Designing a minibinder for Peptoniphilus DnaK

The starting design is a helical minibinder of 84 residues, modelled against a sequence from the Peptoniphilus chaperone protein DnaK. All structures and binding effects here are computed rather than measured, and they could be mistaken.

Target sequence: MIEKEEVEELCKLIEINKKNKFKGKLKVGVDLGTSNIVLVVLDSRNKLIAAKSCKSKVVKDGIVVDYIQAVQVVRKLKLELEEELNTTLDVASCAIPPGIHKSSIRIIENVVESSGFKVSVVLDEPTAAATVLEIKEGAIVDLGGGTTGISILNDSKIIFTADEPTGGSHMTLTIAGYYNIDFDEAEKIKIDMKREREVFVIIKPVLEKMAYITKNFIKDFSVNKIYLVGGASNFNGIEEIFNTITGIKTERAKNPHLITPLGIAKNC

Starting binder sequence: QRLSERARFFLALAHLLKQHVPNDPELQRLLRRARRGEVSNSTLDDVDRIIERHGLDWDDVFDAMRDFYEKHGPDSEFYRALIR

Computed backbone of the complex, before any changes:
Amino acid sequence: MIEKEEVEELCKLIEINKKNKFKGKLKVGVDLGTSNIVLVVLDSRNKLIAAKSCKSKVVKDGIVVDYIQAVQVVRKLKLELEEELNTTLDVASCAIPPGIHKSSIRIIENVVESSGFKVSVVLDEPTAAATVLEIKEGAIVDLGGGTTGISILNDSKIIFTADEPTGGSHMTLTIAGYYNIDFDEAEKIKIDMKREREVFVIIKPVLEKMAYITKNFIKDFSVNKIYLVGGASNFNGIEEIFNTITGIKTERAKNPHLITPLGIAKNC
Amino acid sequence: QRLSERARFFLALAHLLKQHVPNDPELQRLLRRARRGEVSNSTLDDVDRIIERHGLDWDDVFDAMRDFYEKHGPDSEFYRALIR
Repeated sequence: MIEKEEVEELCKLIEINKKNKFKGKLKVGVDLGTSNIVLVVLDSRNKLIAAKSCKSKVVKDGIVVDYIQAVQVVRKLKLELEEELNTTLDVASCAIPPGIHKSSIRIIENVVESSGFKVSVVLDEPTAAATVLEIKEGAIVDLGGGTTGISILNDSKIIFTADEPTGGSHMTLTIAGYYNIDFDEAEKIKIDMKREREVFVIIKPVLEKMAYITKNFIKDFSVNKIYLVGGASNFNGIEEIFNTITGIKTERAKNPHLITPLGIAKNC
Repeated sequence: QRLSERARFFLALAHLLKQHVPNDPELQRLLRRARRGEVSNSTLDDVDRIIERHGLDWDDVFDAMRDFYEKHGPDSEFYRALIR
């Protein structure tokens, strides 16, 4: 498991709503996630200053499905941060997943612009992850709600991307089918730490499928390490499944849901 | 019965567009598919074709969404108000 002190600090800043002292201009990373919208505030030297997260379901399967709410949530978080920091926040970066539709890129940009930011950078989500995890070579596998995103880096550059419609929701559907329960009840079981061993056995075929998909996409590349990110990567034992099936050393990130928002802010 | 959030998005969008470009046959097909939940991310290609055909772009769509919301309220029901 990869642990970054800065990600742990970000987690605590959000949890206790802490504000660090700062001088000069601030910059913001805006992450329009499938489960949360996250704003991360850094100074010009990338020191963590503040962050806020809000649960929101404004993005589904690579589409902003609630434009009005997306703008309202980002604007609300922006204004709260401005009040608490006693300053304006004018410039933001945002990110796009690999293979996103061009019109979805424009929608994401407009959400951030309409919330009152000038958008300085639109970056690929794998670049955000690579920035935080300091990845120069290897494969980044983002296990999301609806998809598995694969990006290969060489010399700090993305040389390949692929996306497959297999993700955390398939795990939830498998659990739902196993217990004959609805999706929401299965989701609660999936994330219940007390039932982790039971859940792992049930979803193992989905994790194996993700590992085989990964192996197949990277087979023509010289990949020496796999990095697992995304909220669906948060299972003990997932690294061993990927190691076994791909034959490649695999590590997962701690607090995988905060990697992208921090990386977006660092690239602003 | 219950539409996915993606289908509700496209349904609301199609109804909004109907107020601006009511006689487009492709828009009528989009409405029917969205009601059946027969949508994907590639459905954005259909939206792009419809708006381009009528000299519109996504900025026009964003303006229309905001105008509708201001007229019909914050309770919104943006999607409900459009599809009713």

The binder's first helix lies against the target loop running from K60 to V65. Its third helix reaches target I63, H101 and S103, while its fourth rests on the helical surfaces around target Y67 and I107. From the fifth helix, binder Y79 touches target V65 and D66. Every substitution below is made in the binder and compared with the best design so far, initially the starting one.

1. Q: Binder F9, in the first helix, rests on target I63 and V65. Is the F9I variant going to bind better or worse? A: Much worse, by prediction, so the starting design stays. No reliable pose emerges. Isoleucine is also hydrophobic, but it is shorter and branches near the backbone, so it may not reach the surface that the ring covers.

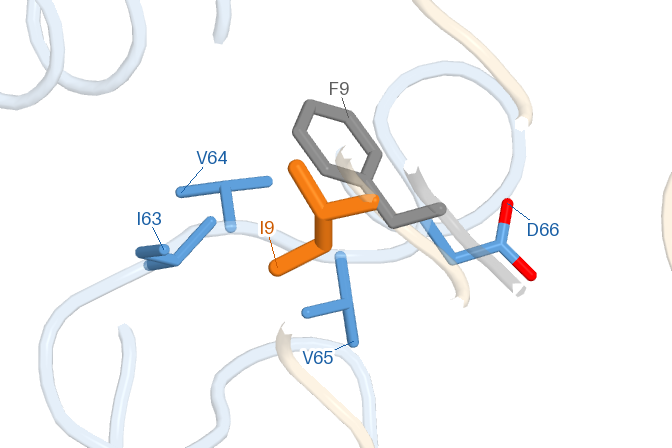
F9I laid onto the earlier pose near target I63 and V65, with the old side chain gray, the new one orange and target residues blue. In every panel, a dashed line is a polar contact in that particular model; the text goes by what most predictions agree on, which may be fewer bonds.

2. Q: Binder E5 forms a salt bridge with target K60, and binder D45, in the third helix, hydrogen-bonds to target H101. Are E5Q and D45G worth making? A: Probably not; binding is predicted to fall sharply. Q5 touches target V65 and bonds to the K57 backbone, while G45 only grazes H101. Binder D59 and R66 gain contacts, and F9 and F62 lose some. Removing either acidic partner could explain the fall, as could glycine's tendency to loosen helices.

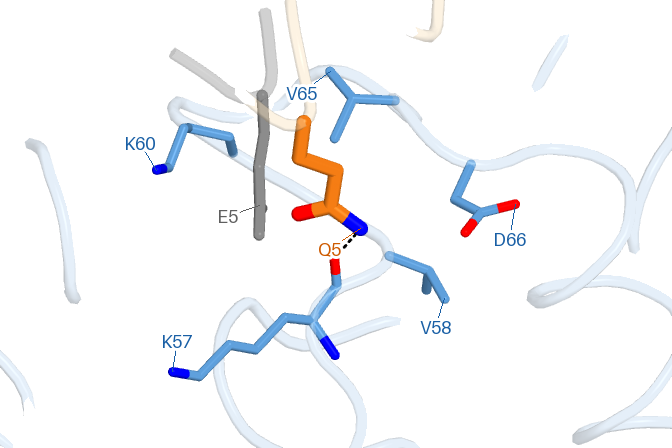
E5Q with target K57, K60 and V65.

3. Q: In the third helix, binder L44 sits against target I63 and H101, and binder D48 hydrogen-bonds to target S103. Do L44K and D48E strengthen, weaken or preserve binding? A: They weaken it greatly, by this estimate, and the binder's placement becomes uncertain. Lysine brings charge to a partly hydrophobic patch, and the longer glutamate may overshoot the serine. Either could be responsible.

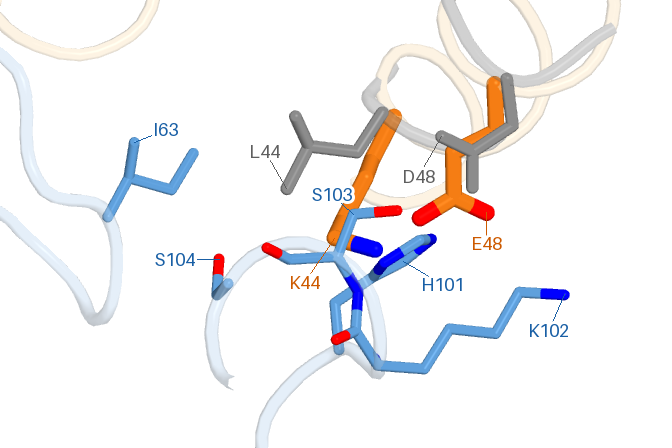
L44K and D48E laid onto the earlier pose near target I63, H101 and S103.

4. Q: Binder W58, in the fourth helix, hydrogen-bonds to target S103 and covers S103, R106 and I107. Does the W58S variant bind more tightly or more loosely? A: Far more loosely, in the prediction, with no dependable pose. Serine can form hydrogen bonds, but it probably cannot replace the reach and broad packing face of the indole ring.

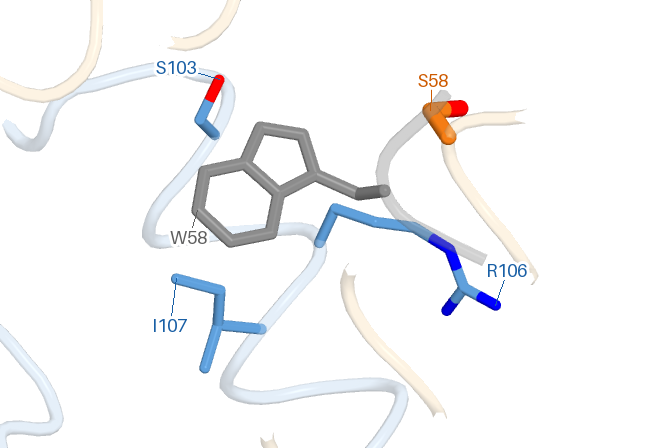
W58S laid onto the earlier pose near target S103, R106 and I107.

5. Q: One turn further along, binder F62 nestles among target Y67, R106, I107 and N110. Does F62K improve binding, or is it a liability? A: It is predicted to be a serious liability, leaving no well-defined complex. A positive charge probably sits poorly against hydrophobic I107 and beside the like-charged R106.

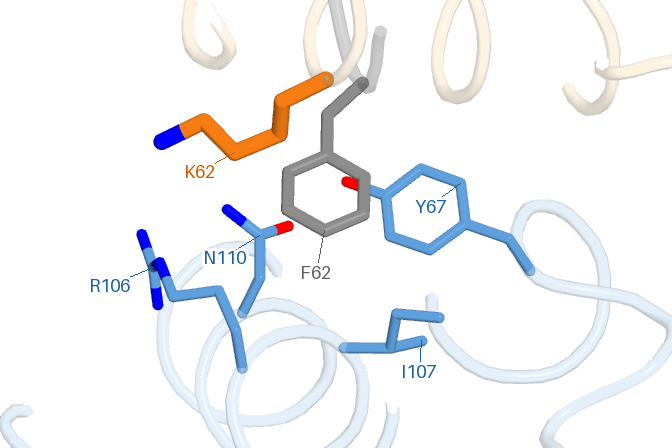
F62K laid onto the earlier pose near target Y67, R106, I107 and N110.

6. Q: Binder L44 touches target I63 and H101, and binder D45 bonds to that same histidine. Is the variant with L44A and D45E going to bind better or worse? A: Much worse, according to the prediction, and no trustworthy pose is found. Alanine removes most of the leucine's packing surface, while glutamate may misplace the carboxylate. This design cannot separate the two effects.

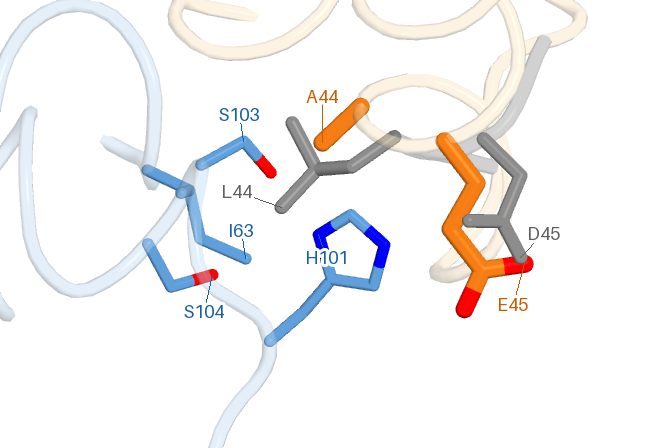
L44A and D45E with target I63, H101 and S103.

7. Q: Binder L44 lies on target I63 and H101. Is L44F worth making? A: Probably, yes. A gain in binding is predicted, and this becomes the best design so far. F44 keeps both contacts and extends to target S103, S104 and I107. The larger ring seems to fill space between the target's loop and helix. That apparently outweighs binder F9 and N41 losing touch with I63, and N41 losing its bond to the D61 backbone.

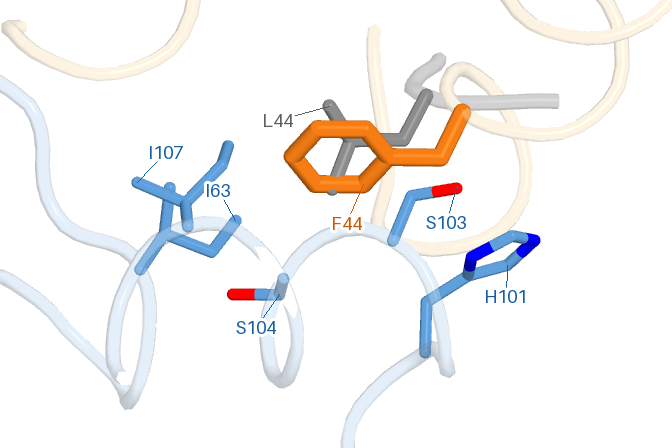
L44F with target I63, H101, S103, S104 and I107.

8. Q: Binder F9 now rests on target V65, and F44 spans target I63, H101, S103, S104 and I107. Do F9M and F44Y strengthen, weaken or preserve binding? A: They weaken it greatly, by this estimate, so both phenylalanines stay. M9 still touches V65, and Y44 loses only S104, which hardly explains so large a fall. The added hydroxyl may be awkward to bury, or flexible methionine may pack less firmly.

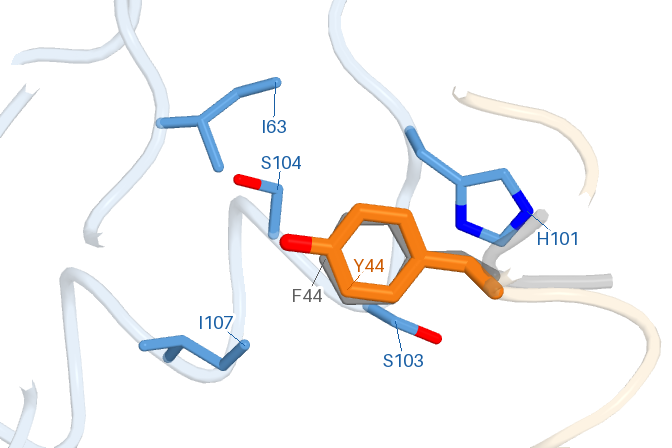
F44Y with target I63, H101, S103, S104 and I107.

9. Q: Binder D45 hydrogen-bonds to target H101. Does the D45A variant bind more tightly or more loosely? A: Far more loosely, as modelled, and it has no reliable pose. Alanine suits helices, so the likely cause is the missing carboxylate. This lone substitution suggests that changing D45 may also have hurt the designs carrying glycine or glutamate there.

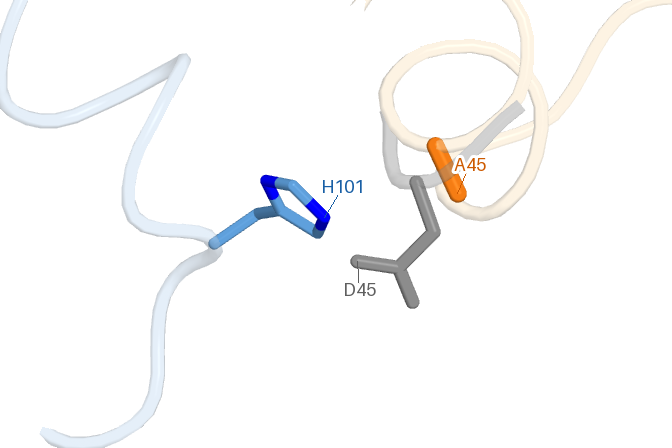
D45A with target H101.

10. Q: Binder N41, in the third helix, now bonds to the backbone of target G99, while binder F62 touches target Y67, R106, I107 and N110. Do N41Q and F62L improve binding, or are they a liability? A: They improve predicted binding, and both join F44 in the best design so far. Q41 bonds to the backbone of target D61 and H101 and lies against I63 and I100, so its extra length seems to bridge the two loops. L62 gives up R106 but keeps the other contacts, and unlike lysine it remains hydrophobic. Elsewhere, binder R6 reaches target V65, F9 regains I63, and D59 bonds to N110. Neither substitution can be credited alone.

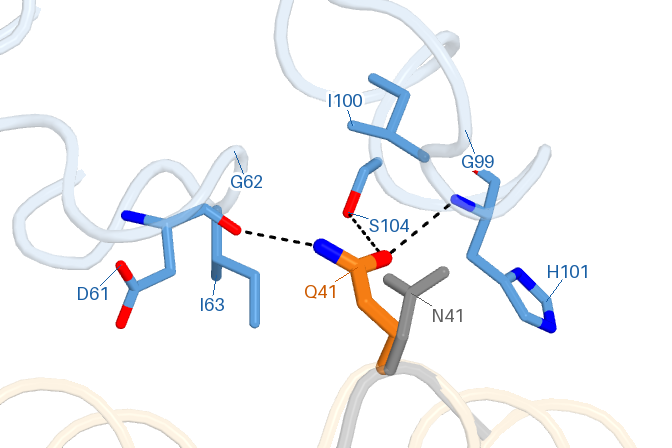
N41Q with target D61, I63, G99, I100 and H101.

11. Q: Binder E5 now touches target V65. Binder Y69, in the fourth helix, leans on target I68 and Q72 and hydrogen-bonds to the latter. Is the variant with E5P and Y69Q going to bind better or worse? A: Worse, by prediction, so neither is kept. P5 still touches V65, and Q69 keeps I68 but loses Q72. Binder R66 also loses its bond to target N110. Glutamine may lack the tyrosine's reach, though proline could also disturb the first helix.

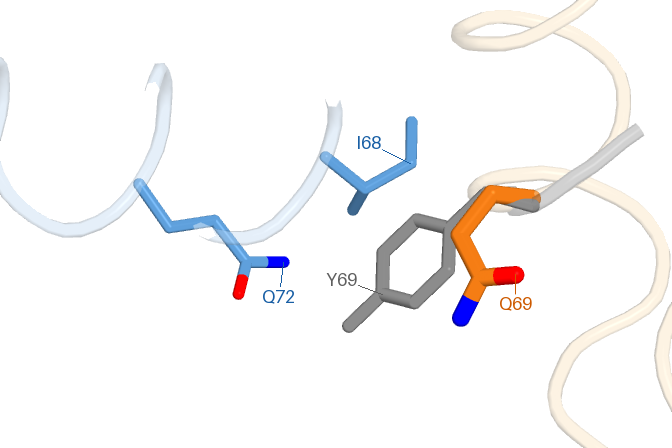
Y69Q with target I68 and Q72.

12. Q: Binder Q41 bonds to the backbone of target D61 and H101, and binder D48 bonds to target S103. Are Q41L and D48N worth making? A: Probably not; a steep fall in binding is predicted, with no convincing pose. Leucine's side chain cannot hydrogen-bond, and asparagine keeps aspartate's shape but drops its charge. Either loss might unsettle the third helix's hold on the target.

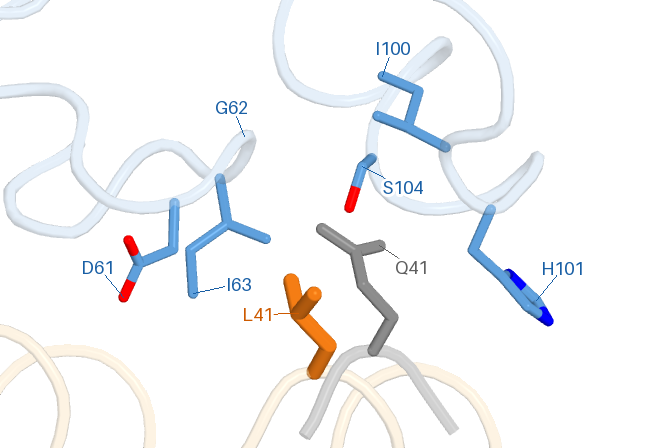
Q41L with target D61, I63, I100 and H101.

13. Q: In the fourth helix, binder M65 and R66 both lie against target Y67 and I68, and R66 hydrogen-bonds to Y67, N110 and S114. Do M65L and R66A strengthen, weaken or preserve binding? A: They weaken it, by this estimate, and are dropped. Both new residues only brush I68. The shorter side chains probably leave Y67 less covered, and alanine offers none of arginine's hydrogen bonds, but their separate costs are unknown.

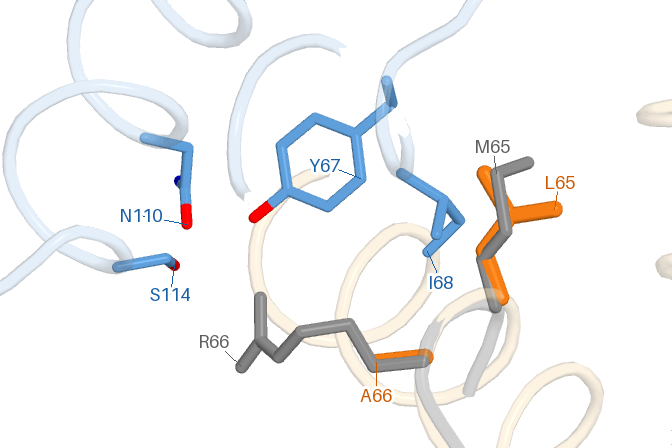
M65L and R66A with target Y67, I68, N110 and S114.

14. Q: Binder P74 sits in a loop and has no lasting contact with the target. Does the P74Q variant bind more tightly or more loosely? A: Neither; it is predicted to bind about as well, and P74 stays. Q74 also makes no lasting contact, which probably explains why the substitution matters so little.

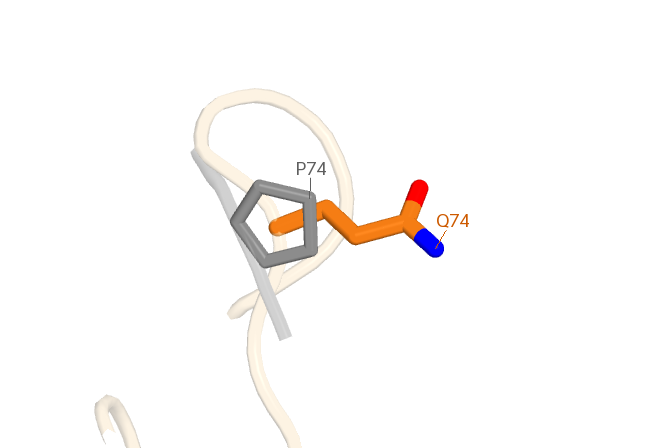
P74Q, with no target residue close enough to be drawn.

15. Q: Binder Y69 touches target I68 and bonds to target Q72. Does Y69Q on its own improve binding, or is it a liability? A: It is a major predicted liability. Q69 bonds to the backbone of target V65, Y67 and I68, and binder E70 reaches I68. However, binder W58 loses its bond to target S103, M65 leaves I68, and R66 loses its bond to Y67. The tyrosine may help seat the whole fourth helix. The contacts do not clearly explain why the fall is smaller when E5P is present.

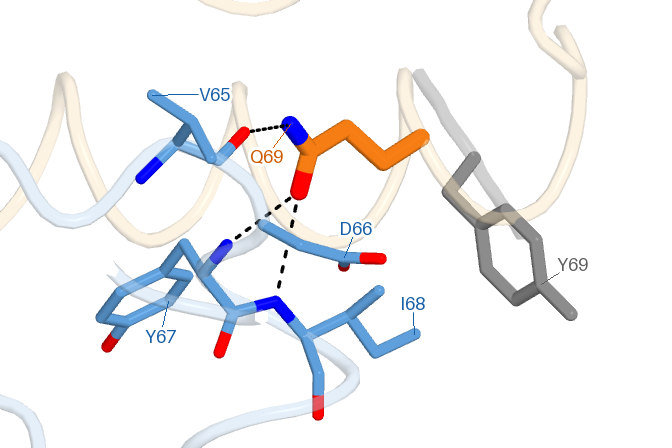
Y69Q near target V65, Y67 and I68, with the old binder laid onto the new pose.

16. Q: Binder R66 bonds to target Y67, N110 and S114, while binder Y69 touches target I68 and Q72. Is the variant with R66F and Y69W going to bind better or worse? A: Much worse, as predicted, so neither is kept. The binder shifts, with F66 against target Y67, R106, I107 and N110, and W69 against Y67, I68 and I107. Binder F9 moves from target V65 to I107, D48 reaches H101, R6 leaves V65, and Q41 leaves I100. The new packing apparently fails to repay the lost hydrogen bonds and displaced contacts.

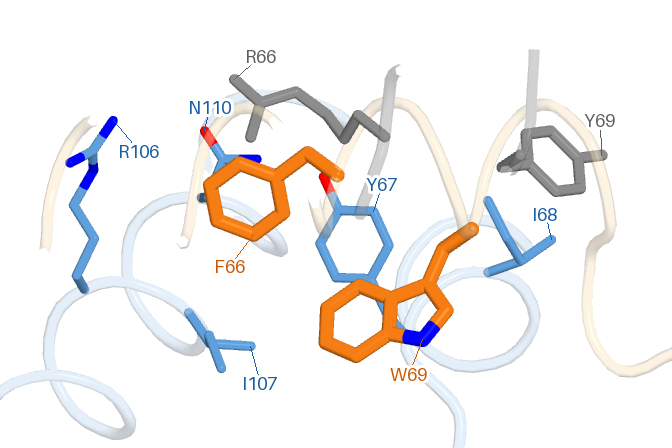
R66F and Y69W near target Y67, I68, R106, I107 and N110, with the old binder laid onto the new pose.

The best design overall is design 10, carrying N41Q, L44F and F62L. It is predicted to bind far better than the starting design, and its interface is modelled with confidence.

Final binder sequence: QRLSERARFFLALAHLLKQHVPNDPELQRLLRRARRGEVSQSTFDDVDRIIERHGLDWDDVLDAMRDFYEKHGPDSEFYRALIR

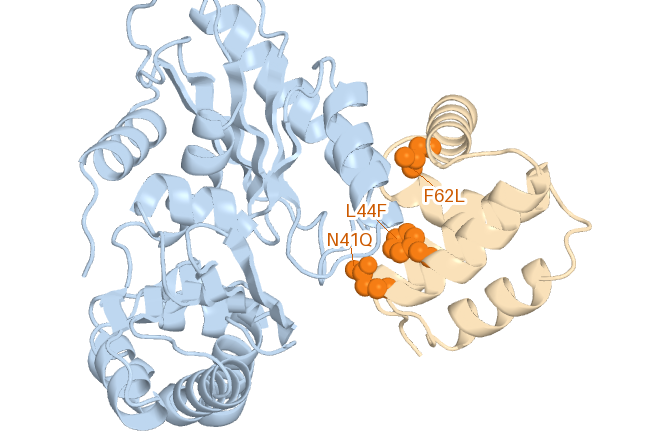
The final complex, with the target pale blue, the binder pale orange and the side chains that differ from the start as orange spheres.

For this target, the predictions favor a binder that covers the hydrophobic surface formed by target I63, V65, Y67 and I107. Phenylalanine suits binder positions 9 and 44, and tryptophan suits 58. Position 62 appears to need a hydrophobic side chain, with leucine sufficient alongside Q41.

Around that core, the predictions favor polar side chains of suitable length. The clearest case is binder D45, paired with target H101. Binder Q41 reaches both target loops, D48 bonds to target S103, and R66 bonds to target Y67, N110 and S114, although these three are varied only together with other positions. Binder Y69 supplies both packing on target I68 and a bond to Q72. Binder R6 and D59, never varied, form salt bridges with target D61 and R106 respectively.

The predictions argue against shrinking binder F9 or W58, putting lysine into the hydrophobic contacts, removing the D45 carboxylate, or trading the hydrogen bonds of R66 and Y69 for aromatic bulk. New contacts appear to help only when the rest of the interface stays largely in place.